# Mutating an antibody Fv against ferredoxin

The surface this antibody covers on ferredoxin, a small iron–sulfur electron carrier, spans a cysteine-rich loop, a neighboring methionine-bearing loop, and a helical stretch that mixes acidic and aromatic side chains. The heavy chain lies mostly over the loops, while the light chain covers much of the helical stretch.

Target sequence: MEQNFNVTIRLNGKTQTFSCSSDQTIISGAESAGIELPSSCCAGLCTTCAARLSEGKIDQPDAMGIKPELQDEGYVLLCVAYPRSDLSIEAGQEDALYEAQFGQYQK

Starting Fv: VH: QVQLQQSGPEVVKPGASVKMSCKASGYTFTSFYMHWVRQKPGQGLDWIGYINPRRGTADYDEKFKGKATLTSDTSTSTAYMELSSLRSEDTAVYYCARSGSFYDDDFGLVYWGQGTLVTVSS VL: DIVMTQSPDSLAVSLGERVTMNCKSSQSVATYSGKYYKLAWYQQKPGQSPKLLIYWASIRASGVPDRFSGSGSGTDFTLTISSVQAEDVAVYYCQQFHSGITFGGGTKLEIK

The predicted pose of the binder on its target:
């Protein structure tokens, strides 16, 4: 059954809250609420929508570009993530995800 | 070990449709997006779109909407592309390519099929 | 759409020479904070499928020889081959993955 959850998003020091259905991606929910978040469509190559989950649960089986260990640490691709509870999220985490996943290759 | 085997070349007349295949092996088919790329003779690469085989959903670059249709069959680990209303300018090699993932440690279009040549001849 | 422009269209060099080729994007391909660049390089040898060489502007893909390196920032990117080998005869394509996916027109490398 479809459920609605409250999503709290931080981006650039600004905190916003919106309602997001369990059947829609977090990006889609934000757009429906008029909230602009970093996103683009690159299917498997998209890191623009990277975020860090601090509270709540999500489901992102299509987040094929994030290592499982990093998903366990709370990294989320908002363009393919679905809420499963009320959420607290820090958006704009593309650089942090890059460092966590690829930083070892930059030395 | 990862292998993408594409169907053989096609020669078709203008106005026809063609459906080509990309059979995947050596990995879990539903865990990776499949991309399609066009290369006209002597020209560069054009991204067509992708399919998510887990959900069966596809998305397309704007210039290929209505031209290309992407589908997949998870029971045979095969992705398909159908091109409709073919014209001579659709003559090209068409590639399937799998995106990289956490298992590959690389980021990009990491594995490519050998290409399917489609020739549209009046 | 982000347009990727490569230069030169072709070049010919002697074995062992250093080669640079350029890729320019019509707009930024940087991450949100501007620190990293969503740019890849592919090699396509005659009669073959493309092969990933470089991603994130500067990271060599697995199995790619050390003579290949990528650099650049903003909208200007460079692929360098430090000492060209005979097997490097190919067309080289840059590709952005910031907003959709677009490829450059390619740079053809030949041995003279």
């Amino acid at each position: 059954m479809e459920q609605n959850f409250n999503v709290t998003i931080r981006l650039n020091g600004k905190t916003q809250t919106f309602s997001c259905s369990s059947d829609q991606t977090i990006i889609s929910g934000a757009e429906s609420a008029g909230i602009e978040l970093p996103s683009s469509c690159c299917a498997g190559l998209c890191t623009t929508c990277a975020a860090r989950l601090s509270e709540g649960k999500i489901d992102q089986p299509d987040a094929m570009g994030i290592k499982p260990e990093l998903q366990d640490e709370g990294y989320v691709l908002l363009c393919v993530a679905y809420p499963r509870s009320d959420l607290s999220i820090e958006a704009g985490q593309e650089d942090a995800l890059y460092e966590a996943q690829f930083g070892q290759y930059q030395k | 070990q990862v292998q993408l085997q594409q169907s053989g070349p096609e020669v078709v007349k203008p106005g026809a449709s063609v459906k080509m295949s990309c059979k995947a092996s050596g990995y879990t088919f539903t865990s990776f997006y499949m991309h399609w790329v066009r290369q006209k003779p002597g020209q560069g690469l054009d991204w067509i779109g992708y399919i998510n085989p887990r959900r069966g959903t596809a998305d397309y670059d704007e210039k290929f909407k209505g031209k290309a249709t992407l589908t997949s069959d998870t029971s045979t680990s095969t992705a398909y592309m159908e091109l409709s209303s073919l014209r001579s300018e659709d003559t090209a090699v068409y590639y399937c390519a799998r995106s990289g993932s956490f298992y590959d440690d690389d980021f990009g279009l990491v594995y490519w099929g050998q290409g399917t040549l489609v020739t549209v001849s009046s | 759409d982000i347009v990727m422009t490569q230069s030169p269209d072709s070049l010919a060099v002697s074995l062992g020479e250093r080669v640079t080729m350029n890729c320019k994007s019509s707009q930024s391909v940087a991450t949100y904070s501007g620190k990293y660049y969503k740019l890849a390089w592919y090699q396509q040898k005659p009669g073959q499928s493309p092969k990933l060489l470089i991603y994130w502007a500067s990271i060599r893909a697995s199995g790619v020889p050390d003579r290949f390196s990528g650099s650049g920032s903003g909208t200007d990117f460079t692929l360098t081959i430090s000492s060209v080998q005979a097997e490097d005869v190919a067309v080289y394509y840059c590709q952005q993955f910031h907003s959709g996916i677009t490829f450059g027109g390619g740079t053809k490398l030949e041995i003279k």

All structures and effects on binding described here come from computational prediction, with none measured in the laboratory. The prefixes H: and L: mark the antibody's heavy and light chains, and unprefixed residues belong to ferredoxin. Numbering is sequential along each chain and follows no antibody scheme. Each variant is built on and compared with the working design, the best one so far.

## L:Y36H + L:G100K

This pair is predicted to bind more weakly than the starting Fv, which remains the working design. In CDR-L1, L:Tyr36 rests against Asp95, Tyr98 and Glu99. The smaller histidine keeps the hydrogen bond to Glu99 but no longer packs against it, and the neighboring L:Lys35 loses its salt bridge to the same residue. L:Lys100, in CDR-L3, only grazes Cys41. A looser hold on Glu99 may explain the decline, though either mutation could be responsible.

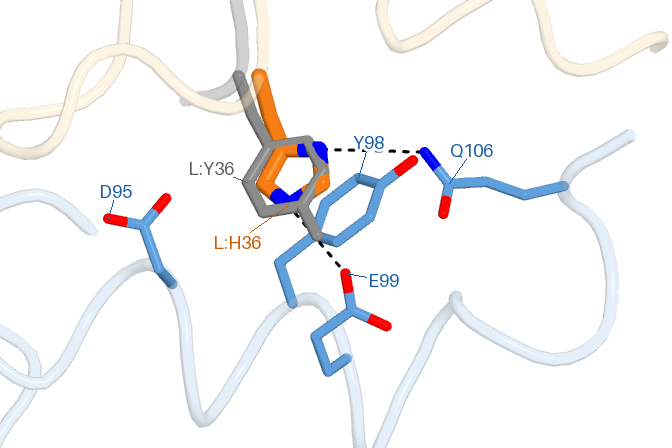
L:Y36H near Asp95, Tyr98 and Glu99, with the old side chain in gray, the new one in orange and target residues in blue. Only one of the repeated predictions is pictured each time, with dashes for its possible hydrogen bonds; some don't hold up in repeat predictions, and the text doesn't count them.

## H:F107I + L:T31V

The variant underperforms badly in silico and is discarded. In the working design, H:Phe107 of CDR-H3 lies against Leu45 and Phe102, while L:Thr31 of CDR-L1 packs on Glu94 and hydrogen-bonds to Asp95. Isoleucine lacks the broad aromatic face, and valine lacks the hydroxyl. Either loss could matter, but the model cannot place this variant reliably, so its contacts are unknown.

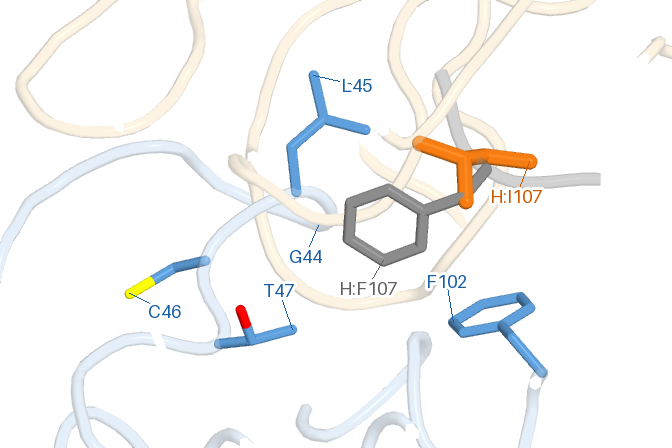
H:F107I, with the variant laid onto the earlier design's pose, beside Leu45 and Phe102.

## H:F32I

This mutation is predicted to be harmless but no real help, so it is not kept. H:Phe32, in CDR-H1, only brushes Met64, whereas isoleucine packs against it. Across the interface, L:Ser33 trades its hydrogen bond to Asp95 for simple packing, and other CDR-L1 residues settle against Gly92 and Asp95. An added hydrophobic contact evidently need not improve a design.

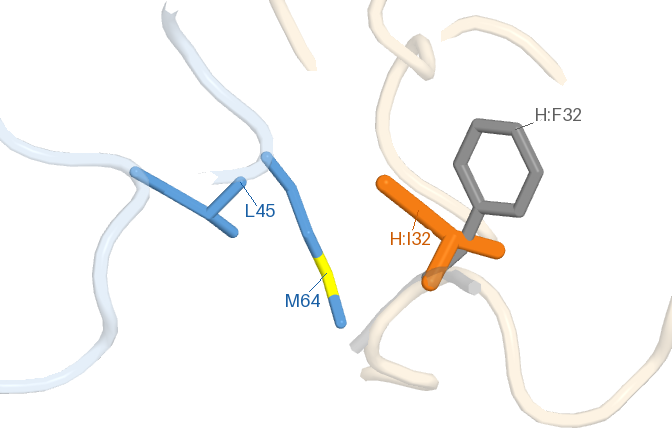
H:F32I beside Leu45 and Met64.

## H:F32T

Threonine at the same position is expected to enhance affinity, and this variant becomes the working design. Like the phenylalanine, it makes only glancing contact with Met64, so local contacts do not explain the gain. The effect may be indirect: H:Tyr50 gains a hydrogen bond to the Cys42 backbone and L:Ser33 a backbone hydrogen bond to Asp95, although L:Ile59 leaves Tyr98.

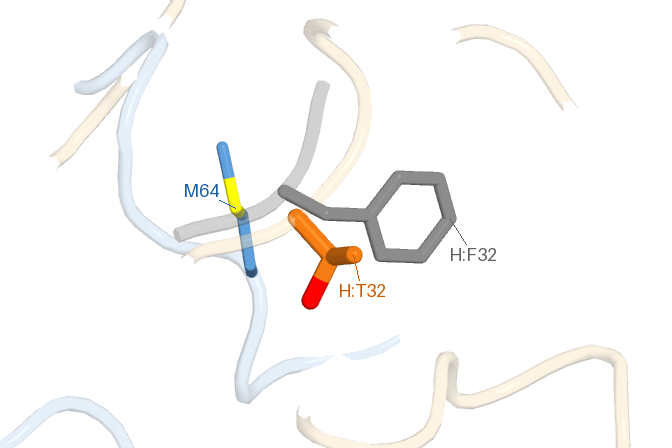
H:F32T next to Met64.

## H:Y33W + L:S33R

Together these outperform the working design in silico, and both are carried forward. In CDR-H1, tryptophan keeps the tyrosine's contacts with Gly44 and Met64 and extends to Ala43, while H:Thr32 now packs on Met64. In CDR-L1, arginine preserves the serine's contacts with Asp95 and adds a hydrogen bond to Asn12. A wider ring plausibly suits the small loop residues, and a long cation suits the acidic surroundings, but the credit cannot be divided.

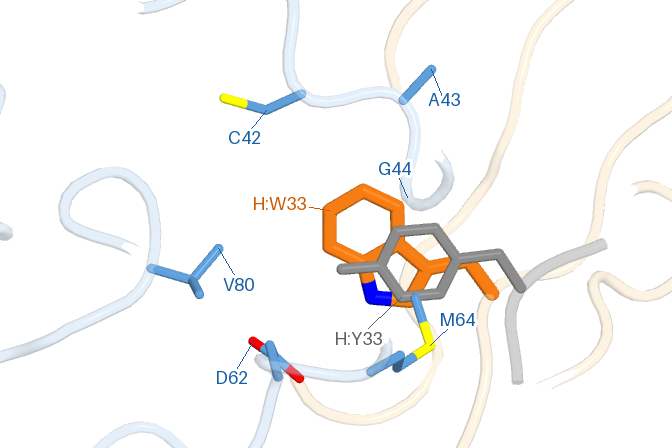
H:Y33W among Cys42, Ala43, Gly44, Met64 and Val80.

## L:K35Y

Predicted affinity is essentially unchanged, and the lysine stays. Tyrosine at this CDR-L1 position gives up the salt bridge to Glu99 but retains the packing and backbone hydrogen bond to Asp95. The salt bridge therefore looks dispensable here, perhaps because exposed charges are already well satisfied by water.

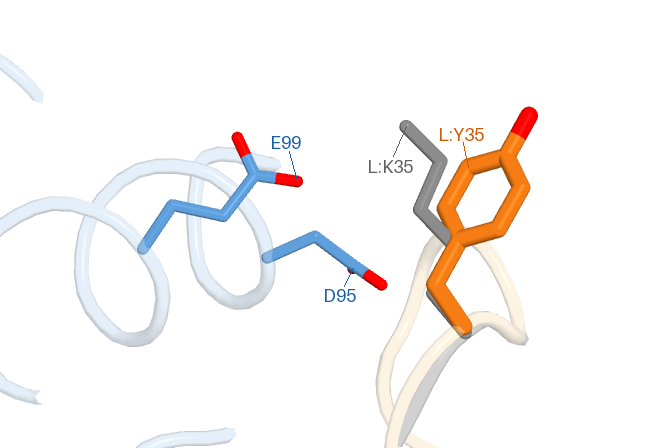
L:K35Y beside Asp95 and Glu99.

## H:W33T + L:Y32G

This combination is predicted to be very harmful and is dropped. It removes the H:Trp33 ring from Ala43, Gly44 and Met64. It also strips the side chain from L:Tyr32, a CDR-L1 residue that packs on Leu11, Pro38 and Gly92, hydrogen-bonds to Asn12, and makes backbone hydrogen bonds with Glu94 and Asp95. No trustworthy binding arrangement emerges, and the damage cannot be assigned to one ring.

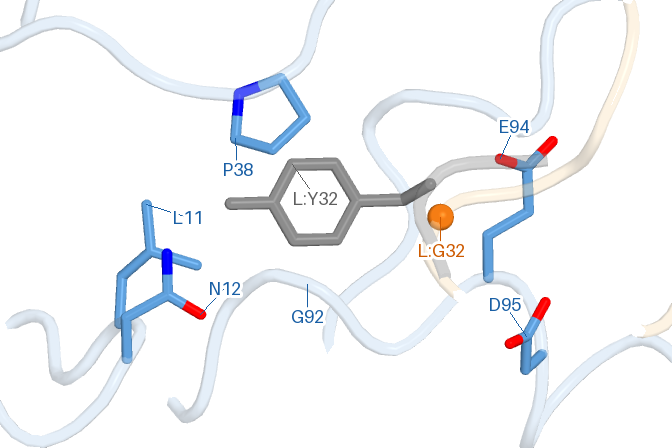
L:Y32G near Leu11, Asn12, Pro38, Gly92, Glu94 and Asp95.

## H:F102L + H:L109F

With these CDR-H3 mutations the Fv is predicted to bind more tightly, making it the new working design. H:Leu102 gives up the phenylalanine's packing on Met64 and Gln101, keeps Gly65, Ile66, Lys67 and Phe102, and gains a backbone-to-backbone hydrogen bond with Met64. H:Phe109 rests on Leu45 as the leucine did, while L:Ile101 loses touch with Leu45. The smaller residue may let the backbones approach, or the new ring may cover Leu45 better.

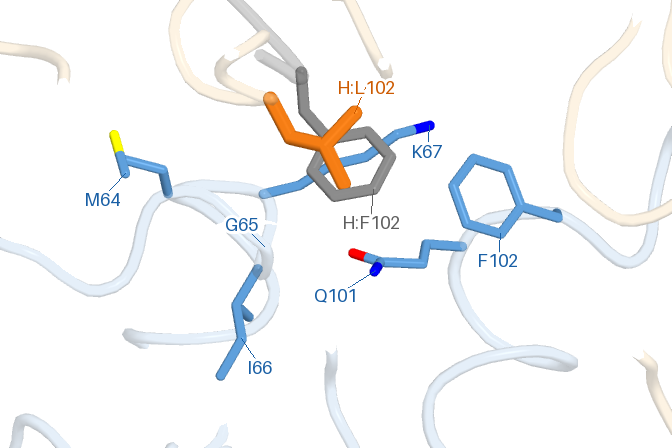
H:F102L along Met64, Gly65, Ile66 and Lys67, with Gln101 and Phe102 nearby.

## H:S99T + L:K38R

These conservative substitutions are expected to reduce affinity sharply, and neither is retained. H:Thr99, in CDR-H3, packs on Leu45, which the serine only skimmed. L:Arg38, in CDR-L1, keeps the lysine's hydrogen bond to Thr48 and salt bridge to Glu94 and adds packing on Thr48. Elsewhere, H:Tyr50 loses its bond to Cys42, H:Thr32 leaves Met64 and H:Leu102 leaves Ile66. Extra bulk may disturb the fit, though the contacts hardly explain so large a drop.

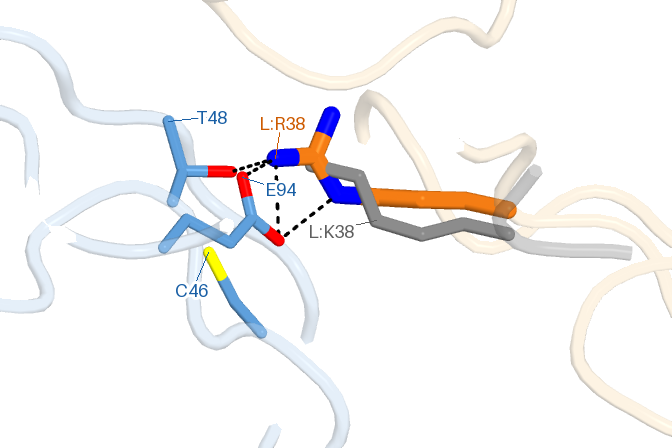
L:K38R near Cys46, Thr48 and Glu94.

## L:Y32R

This single mutation underperforms severely in silico, so the tyrosine stays. The variant has no reliable modelled position on ferredoxin. Arginine is large and can donate hydrogen bonds, but its flexible, charged side chain is probably a poor substitute for a ring lying against Leu11, Pro38 and Gly92. Nearby Glu94 and Asp95 are not enough to make a cation suitable.

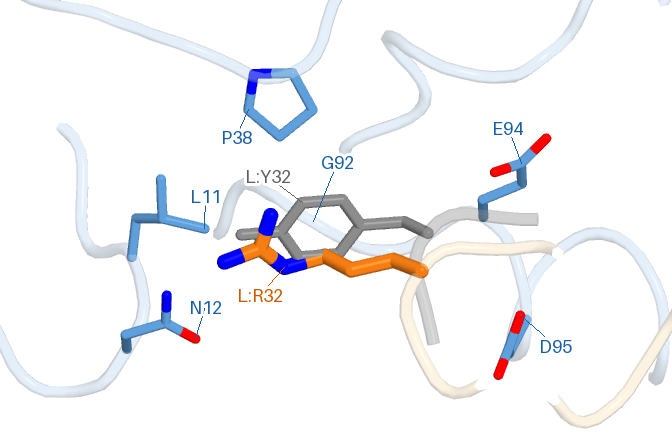
L:Y32R among Leu11, Asn12, Pro38, Glu94 and Asp95.

## H:L102K

Lysine performs about as well as leucine in silico and is not adopted. The backbone hydrogen bond with Met64 survives, while packing shifts from Gly65, Ile66, Lys67 and Phe102 to Met64 and Pro68. H:Tyr50 also loses its bond to Cys42. Such tolerance suggests that the backbone interaction matters more here than the exact side-chain contacts.

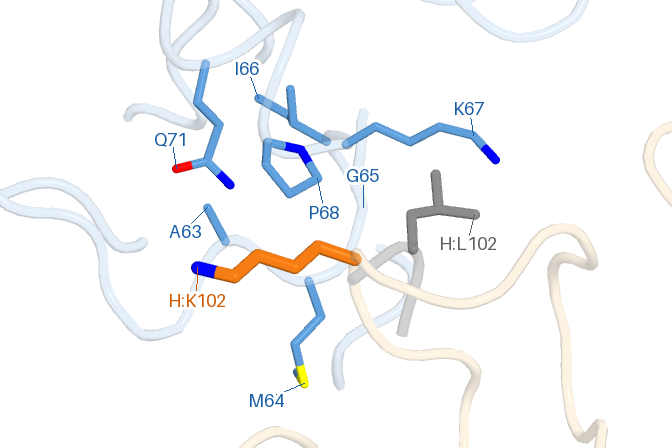
H:L102K beside the target segment from Ala63 to Pro68.

## H:Y50Q

Glutamine at this CDR-H2 position is predicted to weaken binding and is set aside. The tyrosine packs on Ala43 and hydrogen-bonds to the Cys42 backbone, whereas glutamine scarcely reaches the loop. H:His35 also loses its packing and hydrogen bond to Ala43. Since the Cys42 bond disappears without penalty in H:L102K, the weakened hold on Ala43 is the likelier cause.

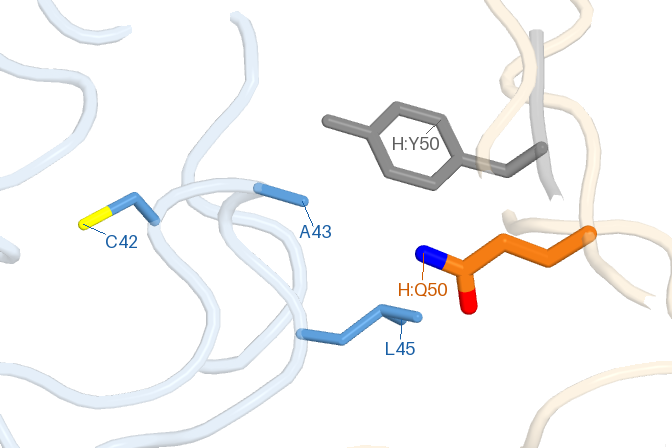
H:Y50Q near Cys42, Ala43 and Leu45.

## H:F109E

This mutation is predicted to be harmful, leaving the working design unchanged. The phenylalanine packs on Leu45, but glutamate makes no lasting contact with ferredoxin. H:Trp33 and H:Tyr50 pick up Leu45, while H:Trp33 leaves Ala43 and H:His35 loses its hydrogen bond there. A carboxylate is probably a poor partner for this nonpolar spot.

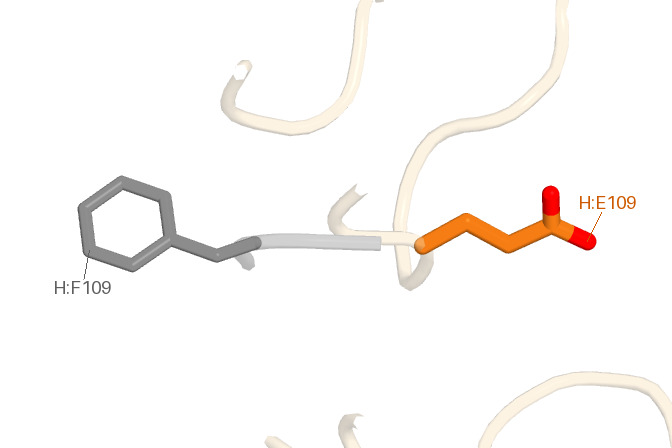
H:F109E, with the old binder laid onto the new pose and no target residue close enough to be drawn.

## H:S101Q + L:Y32G

The variant is predicted to bind far more weakly and is rejected. H:Ser101, in CDR-H3, packs on Met64, where glutamine might be too bulky, and glycine removes the L:Tyr32 ring. The complex cannot be modelled with confidence. Although the mutations are not separated, the result agrees with the other variants lacking this tyrosine.

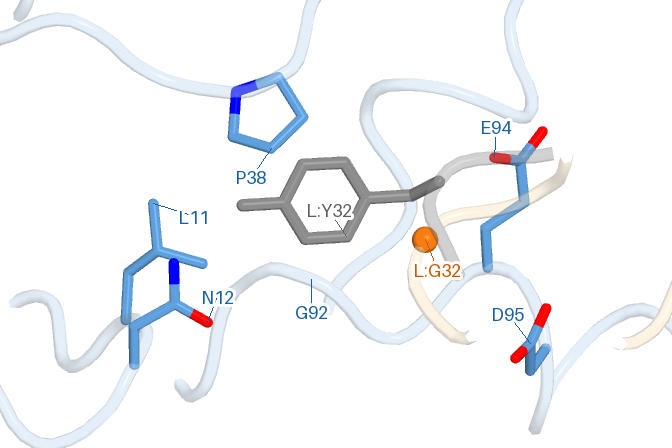
L:Y32G facing Leu11, Asn12, Pro38 and Gly92.

## The resulting design

The best design carries H:F32T + H:Y33W + H:F102L + H:L109F + L:S33R. It far outperforms the starting Fv in silico, and its interface is predicted with confidence.

Final Fv: VH: QVQLQQSGPEVVKPGASVKMSCKASGYTFTSTWMHWVRQKPGQGLDWIGYINPRRGTADYDEKFKGKATLTSDTSTSTAYMELSSLRSEDTAVYYCARSGSLYDDDFGFVYWGQGTLVTVSS VL: DIVMTQSPDSLAVSLGERVTMNCKSSQSVATYRGKYYKLAWYQQKPGQSPKLLIYWASIRASGVPDRFSGSGSGTDFTLTISSVQAEDVAVYYCQQFHSGITFGGGTKLEIK

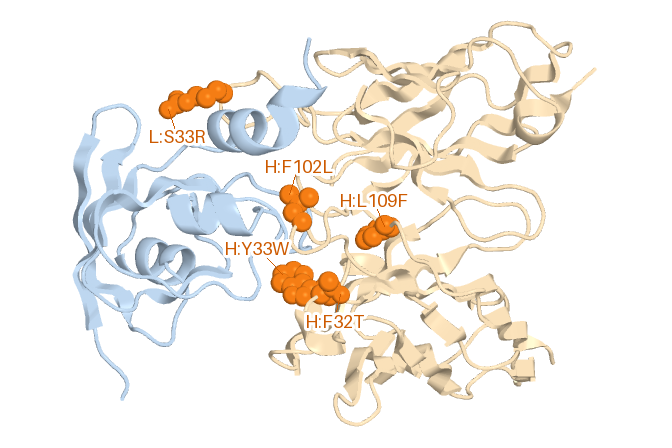
The final complex, with ferredoxin in pale blue, the Fv in pale orange and the side chains that differ from the start as orange spheres.

## What ferredoxin wants from a binder

Around Ala43, Leu45 and Met64, the predictions favor aromatic cover: H:Trp33, H:Tyr50 and H:Phe109, with H:His35 hydrogen-bonding to the Ala43 backbone. They prefer a small polar threonine at H:32 and accept leucine or lysine at H:102, whose backbone pairs with Met64.

On the light chain, they favor tyrosine at L:32, against Leu11, Asn12 and Pro38. Hydrogen-bonding and cationic side chains, including L:Thr31, L:Arg33, L:Tyr36 and L:Lys38, line the acidic patch of Glu94, Asp95 and Glu99, though the L:Lys35 salt bridge appears optional.

The predictions argue against replacing L:Tyr32, putting glutamine at H:50 or introducing an acid at H:109. On the evidence of paired mutations only, they also discourage shrinking H:Trp33, H:Phe107 or L:Tyr36, removing the L:Thr31 hydroxyl, and adding bulk at H:Ser99 or L:Lys38.